Mutating an antibody Fv against a Vagococcus thioesterase-like protein

The target is a fluoroacetyl-CoA-specific thioesterase-like domain-containing protein from Vagococcus.

Target sequence (residues named without a prefix): MYEKEFLVMDTMTAKVMGSGDLPVLATPSLIAAVEETCRDFMKQRLSQEQTSVGVSISCQHLHPTGIGQSFVVKIIEKKFEKRKSEYIFEVADKRTKIAEGTHIRVIVNRQRFMKNLEN

Starting Fv (H: for heavy, L: for light, each chain numbered sequentially): VH: EVQLVESGGGVVQPGRSLRLSCAASGFTFSDRIMHWVRQAPGKGPEWVAVIGHDNNNKHSADSVKGRFTISRDNSFNTLYLQMNSLGPEDTAVYYCARMSFTFSGGSVRNYLDFWGQGTLVTVSS VL: QSVLTQPPSVSGAPGQRVTISCTGSSSNIGAGESVHWYQQLPGRAPKLLIFDNNYRPSGVPDRFSGSKSGTSASLAITGLQTEDEAYYYCQSFDSSSYGAVFGGGTKVTVL

A model of the two together, with the target as the first chain:
Amino acid sequence: MYEKEFLVMDTMTAKVMGSGDLPVLATPSLIAAVEETCRDFMKQRLSQEQTSVGVSISCQHLHPTGIGQSFVVKIIEKKFEKRKSEYIFEVADKRTKIAEGTHIRVIVNRQRFMKNLEN
Amino acid sequence: EVQLVESGGGVVQPGRSLRLSCAASGFTFSDRIMHWVRQAPGKGPEWVAVIGHDNNNKHSADSVKGRFTISRDNSFNTLYLQMNSLGPEDTAVYYCARMSFTFSGGSVRNYLDFWGQGTLVTVSS
Amino acid sequence: QSVLTQPPSVSGAPGQRVTISCTGSSSNIGAGESVHWYQQLPGRAPKLLIFDNNYRPSGVPDRFSGSKSGTSASLAITGLQTEDEAYYYCQSFDSSSYGAVFGGGTKVTVL
């Protein structure tokens, strides 16, 4: 289990990001926070030549959170097999649970991953 | 062991500037929301500013808005407070403090779980 | 002055019980915001004593307890000891701002 706290700033809102009309935490910004939390957790088992990349994410964004409020991402690694990690996540602000879902990341070699883009 | 060590305080004349530093150790600094809190002599603490994980996510109290700027350097585990246009009302011990949280009943509660020893700023002519 | 109101002082003999009140408003404690308590020895930084109304961090004796009701909170110290002589501050958040709000502090004197 791993947790990370975030503040909602105006650049993270749906209005500013263009994903919606209202000045509330955008779903893409929430998803980015979830990915960051999972990435940070995985970093503990990575060598310097390795990183992780996201493969999928499923998110229900249940309630809005305003500018200046904090929220916390809580993750549980459901399964780790070879180079693949599966996470369950829950997100809450001071009032309620605001999101939940799943996320999958894969460990890659930095140099090899980038080289494959050239061909 | 968690440590927060403030420095940069001193005696200055009204209208001048100071920059405070807070050196952090014993925890993953880049993962934590950080605060500056000040305490004038004989008074309770007063919140000054908060910063998220980077320099793009910060807020200041109305009493210092436009004059004080919080910032951080995650590669040196250091928190900063730039204080401009200082006046006598800014005289206080300045603390850096780490934010923590708990989940309780499906929601989050925040509090300041660790404070440094503080650095004194005195503004007098 | 301070957003949260505390009595300036309370006193008690060793072994007695003292309580410290913390009164807020509808924009902080009355809006459901949690109350936290800090102990401050002379010349030292505040140290967390009670968080989220009534939880003790590891290492804090069970003679310290907190409660919250309506727009007010209370810290109780039972079995008062000489090392409990200090200043005590309550803290909450205001629902209309980003920042912590504090009480003015209460000096506990052990007689």

All structures and binding changes here are a model's predictions, and none has been measured.

Trial 1. Carrying H:G52R, the binder is predicted to interact with the target far more weakly than the running best, here the starting design. H:G52, in CDR-H2, only grazes the target's L7, and with arginine the complex cannot be modelled reliably. Glycine has no side chain, so there may be no room for a long, charged one.

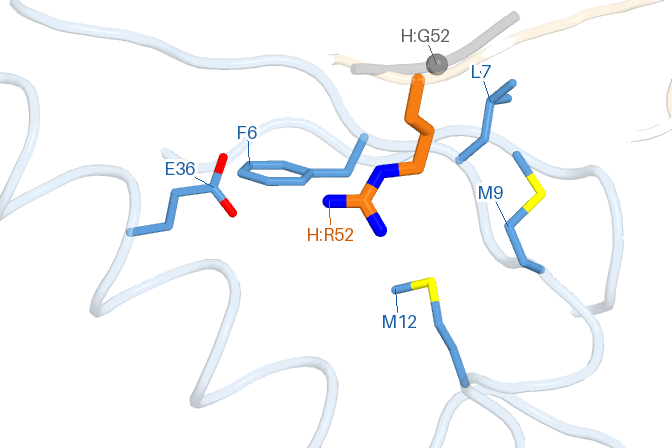
H:G52R, with the old residue in gray, the new side chain in orange, and target F6, L7, M9, M12 and E36 in blue. In every panel, a dashed line is a polar contact in that particular model; only those that persist from model to model count as bonds in the text.

Trial 2. The sequence containing H:F101Y is predicted to bind about as tightly as the running best. In CDR-H3, the phenylalanine rests against the target's strand residues E3, E5 and V72. Tyrosine keeps the ring against E5 and V72 and hydrogen-bonds to E3, while H:F103 loses its contact with E3. The exchange appears even, and phenylalanine stays.

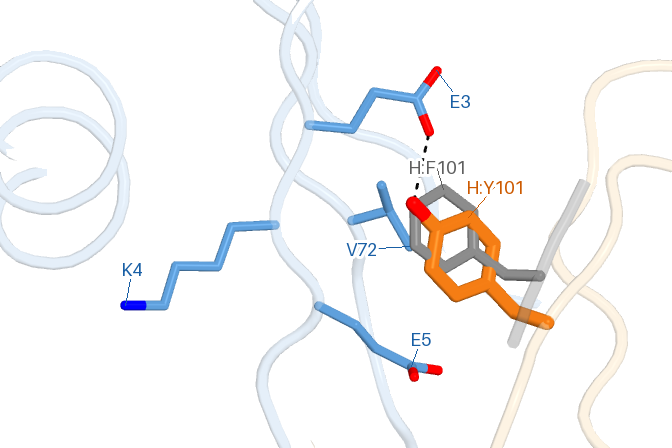
H:F101Y beside target E3, K4, E5 and V72.

Trial 3. If the binder acquires H:I33L + H:N57W + H:F103Q, the complex is expected to be far less stable. In the running best, H:I33 of CDR-H1 lies along the target's E5, F6 and L7, H:N57 of CDR-H2 bonds to the L7 backbone, and H:F103 of CDR-H3 covers E3, V72, K74 and A92. The variant has no dependable structure, and the blame cannot be divided among the mutations.

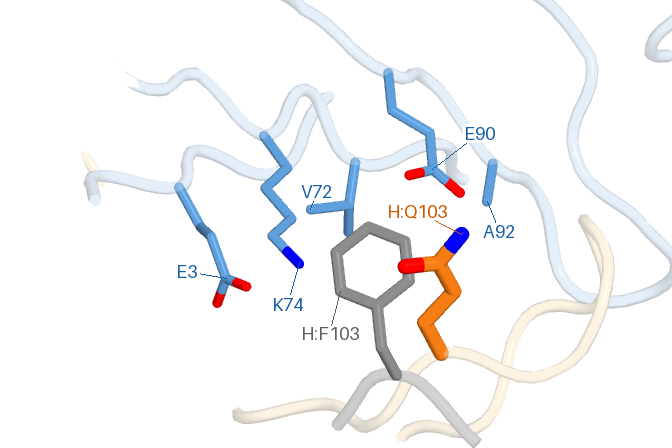
H:F103Q laid onto the earlier pose, with target E3, V72, K74, E90 and A92.

Trial 4. The CDR-L3 mutation L:Y98N weakens predicted binding. Tyrosine spans the target's I67 and G68, whereas asparagine reaches only I67. The smaller amide probably cannot supply the ring's broad contact surface.

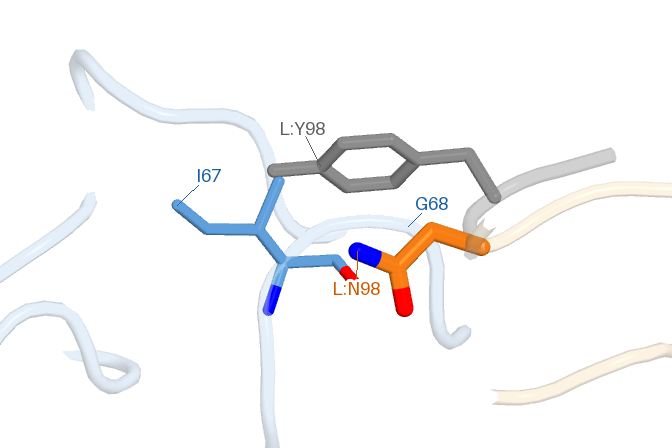
L:Y98N near target I67 and G68, with the old binder laid onto the new pose.

Trial 5. Next comes H:V50L + H:N56I + H:G106Y: predicted binding worsens. In CDR-H2, H:L50 only brushes the target's L7, which valine sat against, and H:I56 remains peripheral near M9 and T11. In CDR-H3, H:Y106 leans on T96 and K97 but loses glycine's backbone hydrogen bond to K97. Either loss could matter, and the starting design remains the running best.

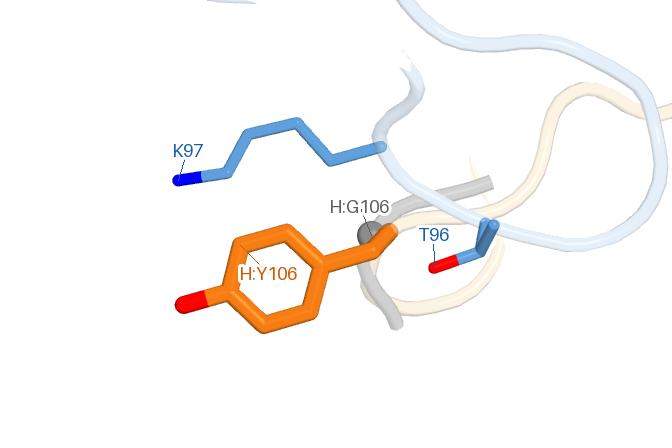
H:G106Y beside target T96 and K97.

Trial 6. Here is what H:N110H does to this binder: it lowers predicted affinity. The CDR-H3 asparagine hydrogen-bonds to the target's E5 and S70, while histidine merely rests against S70. The ring is polar too, but apparently cannot reproduce the amide's bonding geometry.

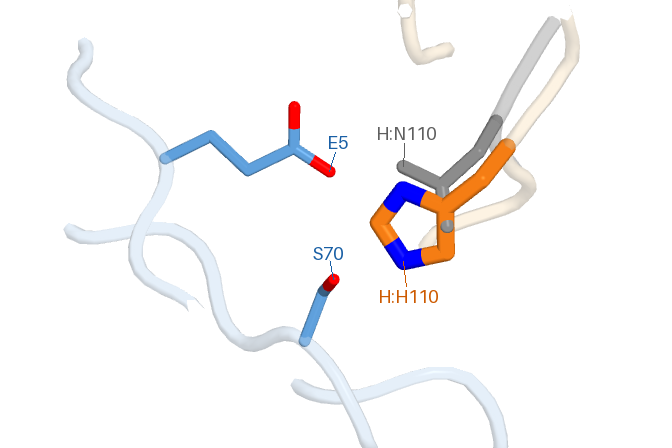
H:N110H beside target E5 and S70.

Trial 7. With H:S100K, the binder forms a weaker modelled interaction than the running best. This CDR-H3 serine skims the target's E5. Lysine might seem a natural partner for that acid, yet it finds no consistent contact with the target. The contacts do not explain the loss.

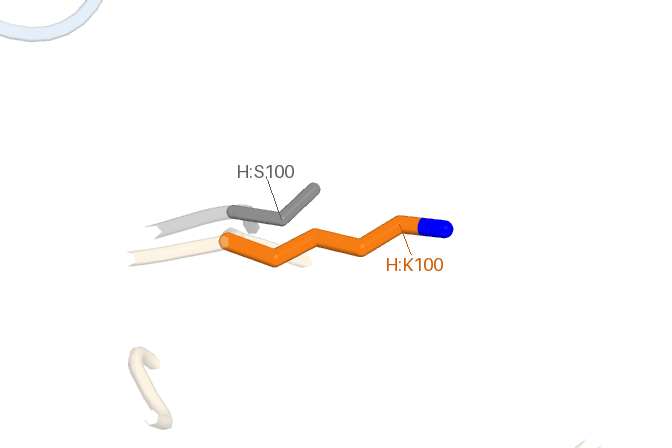
H:S100K, with no target residue close enough to draw.

Trial 8. The sequence containing H:H53W is predicted to bind more loosely. The CDR-H2 histidine sits against the target's K4 and F6 and hydrogen-bonds to the E5 backbone. Tryptophan contacts F6 and the helix residue M12 but gives up that bond, and the salt bridge from H:D31 to K4 also goes. Extra hydrophobic surface seems a poor substitute for these polar contacts.

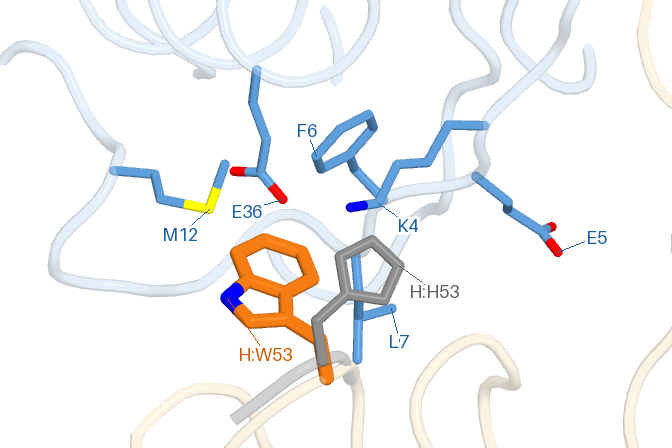
H:H53W among target K4, E5, F6, L7, M12 and E36.

Trial 9. Should the binder acquire H:G52F + H:V108Q + L:Y98Q, the complex is expected to be much less stable, and no reliable arrangement emerges. In the running best, H:V108 of CDR-H3 nestles against the target's V72, A92 and D93 and pairs with the D93 backbone. Glutamine may suit that largely nonpolar spot poorly, but added bulk at H:G52 or removal of the L:Y98 ring could also be responsible.

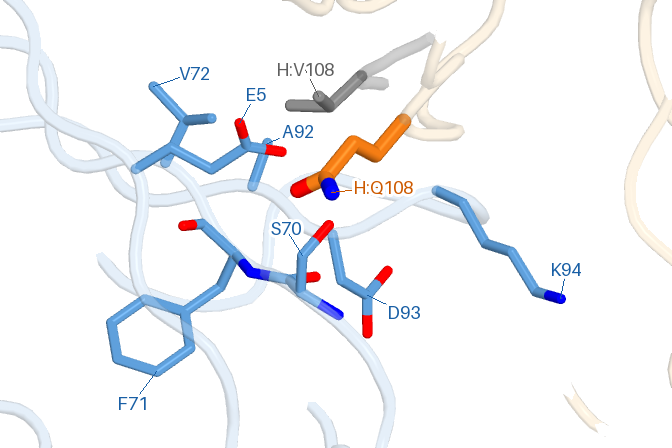
H:V108Q laid onto the earlier pose, with target residues including S70, V72, A92 and D93.

Trial 10. The mutation this time is H:M99Q: predicted binding improves. At the base of CDR-H3, methionine scarcely reaches the target's E5, whereas glutamine lies against it and hydrogen-bonds to it. An amide can donate a hydrogen bond to a carboxylate, which methionine cannot, and this plausibly explains the gain. Meanwhile H:N110 loses its own bond to E5, and H:F103 picks up contact with E90. This variant becomes the running best.

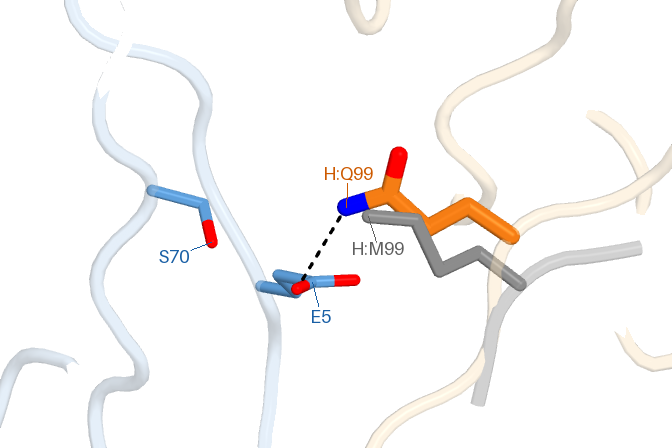
H:M99Q beside target E5 and S70.

Trial 11. Consider what H:F101L does: it sharply lowers predicted affinity. The ring lay across the target's E3, E5 and V72, and with leucine the binder cannot be placed with confidence. Since tyrosine was tolerated, this binding arrangement seems to need a flat aromatic face more than hydrophobicity alone.

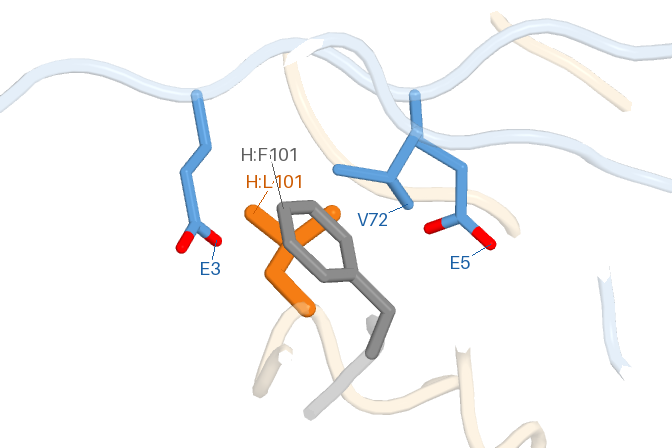
H:F101L beside target E3, E5 and V72.

Trial 12. Carrying H:D31T + H:F101E + H:F103P, the binder forms a predicted interaction that roughly matches that of the running best. In CDR-H1, H:T31 loses aspartate's hydrogen bond to the target's Y2 and its salt bridge to K4. H:E101 makes no lasting contact, and H:P103 only grazes E3.

The binder also shifts on the target: H:T102 now bonds to E5 and H:N57 settles against L7, while H:I33 leaves F6 and L7. These contacts do not fully explain the even result, and a different pose says little about whether the rings are dispensable in the original one. The mutations are not kept.

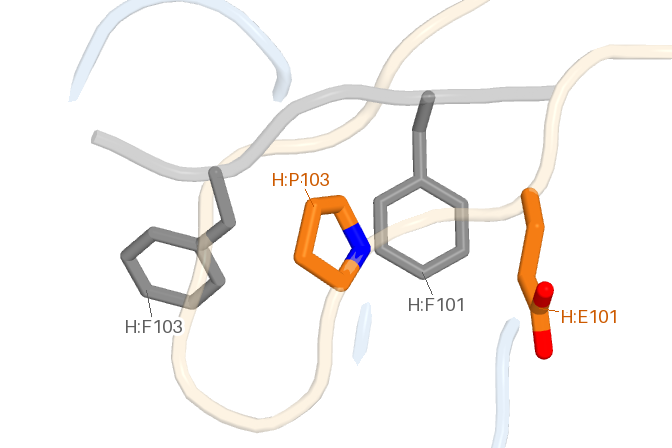
H:F103P and H:F101E, with the old binder laid onto the new pose and no target residue close enough to draw.

Trial 13. The sequence containing H:S100D + H:F101I + H:S107F is predicted to bind far more loosely, with no trustworthy structure. Within CDR-H3, it puts an acid near the target's E5, removes the ring over V72, and enlarges a serine that skimmed the stretch from A92 to T96. The isoleucine echoes the leucine of trial 11, although charge repulsion or crowding could contribute.

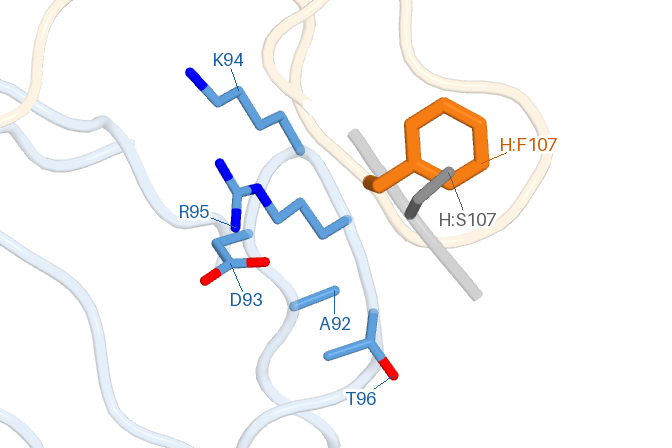
H:S107F beside target A92, D93, K94, R95 and T96.

Trial 14. If the binder acquires H:G106S + H:S107R + H:N110L, the complex is expected to be more stable. H:S106 preserves the backbone hydrogen bond to the target's K97. H:R107 lays its long side chain along K94, R95 and T96, which serine hardly reached. H:L110 trades a hydrogen bond to S70 for packing against it.

Losing the asparagine may cost less than in trial 6 because H:Q99 has taken over the bond to E5. Elsewhere, H:R32 gains a salt bridge to E5 and the H:I33 backbone bonds to it, while H:D31 loses its bond to Y2. No single mutation can be credited, and all three join H:M99Q in the running best.

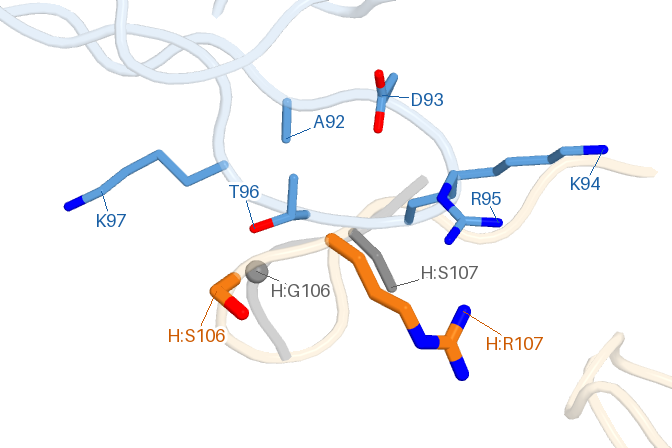
H:S107R and H:G106S along target A92 through K97.

Trial 15. The combination H:G52L + H:S106N + L:Y98Q, spread over three loops, greatly weakens predicted binding. H:L52 gains contact with the target's F6, L7 and M9, but H:N57 loses its bond to the L7 backbone, and the salt bridges to K4 and E5 disappear. H:N106 keeps the K97 backbone bond, while L:Q98 holds I67 but not G68. Bulk at H:G52 may again be disturbing its neighbors, though the mutations are not separated here.

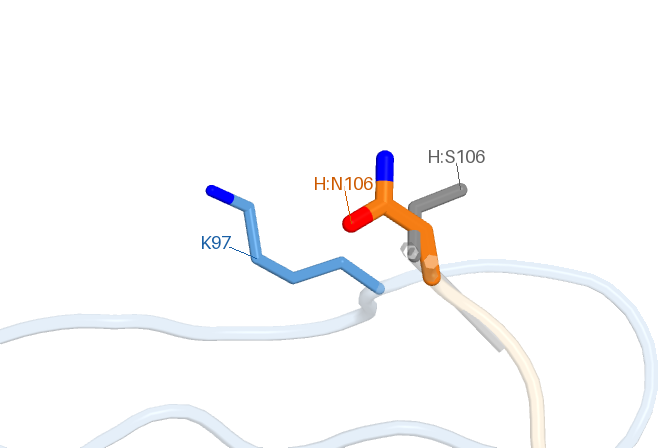
H:S106N beside target K97.

Trial 16. Now the mutations are H:F101K + H:S106E + L:F93Q: predicted binding worsens greatly. They replace the ring over the target's E3, E5 and V72, the serine paired with K97, and a CDR-L3 residue at the fringe of K94. No reliable complex is available to inspect. Losing the H:F101 ring is a plausible cause, even with acids nearby for lysine to pair with.

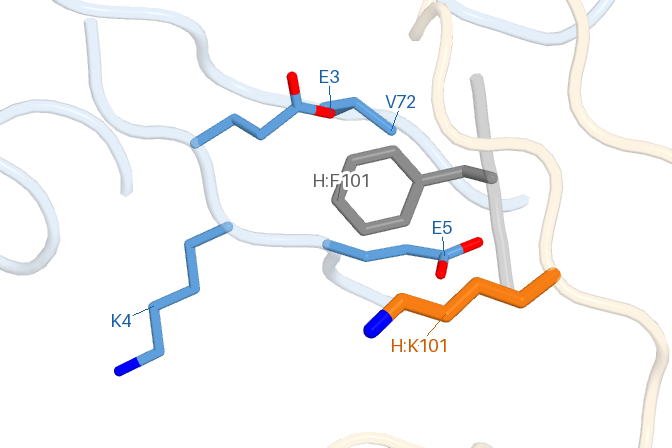
H:F101K beside target E3, K4, E5 and V72.

Trial 17. Here is what H:D31E + L:S34Y + L:A100E does: it raises predicted affinity. H:D31 formed a salt bridge with the target's K4 but sat near the like-charged D40. H:E31 does neither, and hydrogen-bonds to Y2 instead. In CDR-L1, L:Y34 reaches K94, where serine had no steady contact. Neither L:A100 nor its replacement in CDR-L3 engages the target consistently.

Around the same target loop, H:L110 gains contact with K94, L:E33 forms a salt bridge to R95, and the L:A31 backbone bonds to R95, although H:R32 loses its bridge to E5. A fuller grip on this basic loop may explain the gain, but the credit belongs to the set, which is kept.

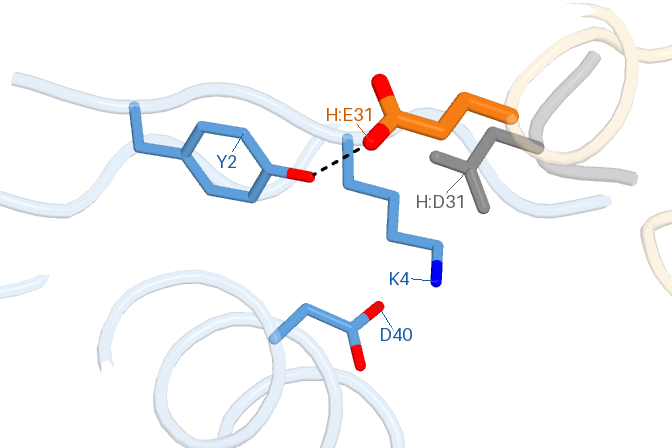
H:D31E beside target Y2, K4 and D40.

The best design overall carries H:D31E + H:M99Q + H:G106S + H:S107R + H:N110L + L:S34Y + L:A100E. It is predicted to bind far better than the start, and its interface is modelled with confidence.

Final Fv: VH: EVQLVESGGGVVQPGRSLRLSCAASGFTFSERIMHWVRQAPGKGPEWVAVIGHDNNNKHSADSVKGRFTISRDNSFNTLYLQMNSLGPEDTAVYYCARQSFTFSGSRVRLYLDFWGQGTLVTVSS VL: QSVLTQPPSVSGAPGQRVTISCTGSSSNIGAGEYVHWYQQLPGRAPKLLIFDNNYRPSGVPDRFSGSKSGTSASLAITGLQTEDEAYYYCQSFDSSSYGEVFGGGTKVTVL

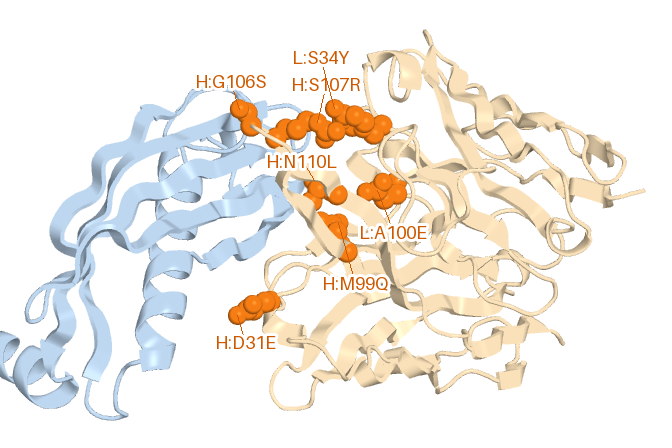
The whole final complex, with the target in pale blue, the binder in pale orange, and side chains that differ from the start as orange spheres.

The predictions favor a binder that follows the target strand from Y2 to L7 with both packing and hydrogen bonds. That means compact hydrophobic side chains at H:I33 and H:V50, polar ones at H:H53 and H:N57 to bond with the target backbone, and an amide at H:Q99 for E5 and S70. Over the neighboring V72 and A92, they favor an aromatic ring at H:F101, supported by nonpolar H:F103 and H:V108.

Around the target's K94 to K97, the favored combination is a small residue at H:S106 that keeps the backbone bond, a long one at H:R107, leucine at H:L110, an acid at L:E33 and a ring at L:Y34, though these choices were not tested singly. The predictions argue against bulky replacements for H:G52, tryptophan at H:H53, lysine at H:S100, histidine in place of H:N110, and removing the ring from L:Y98 or, in this pose, from H:F101.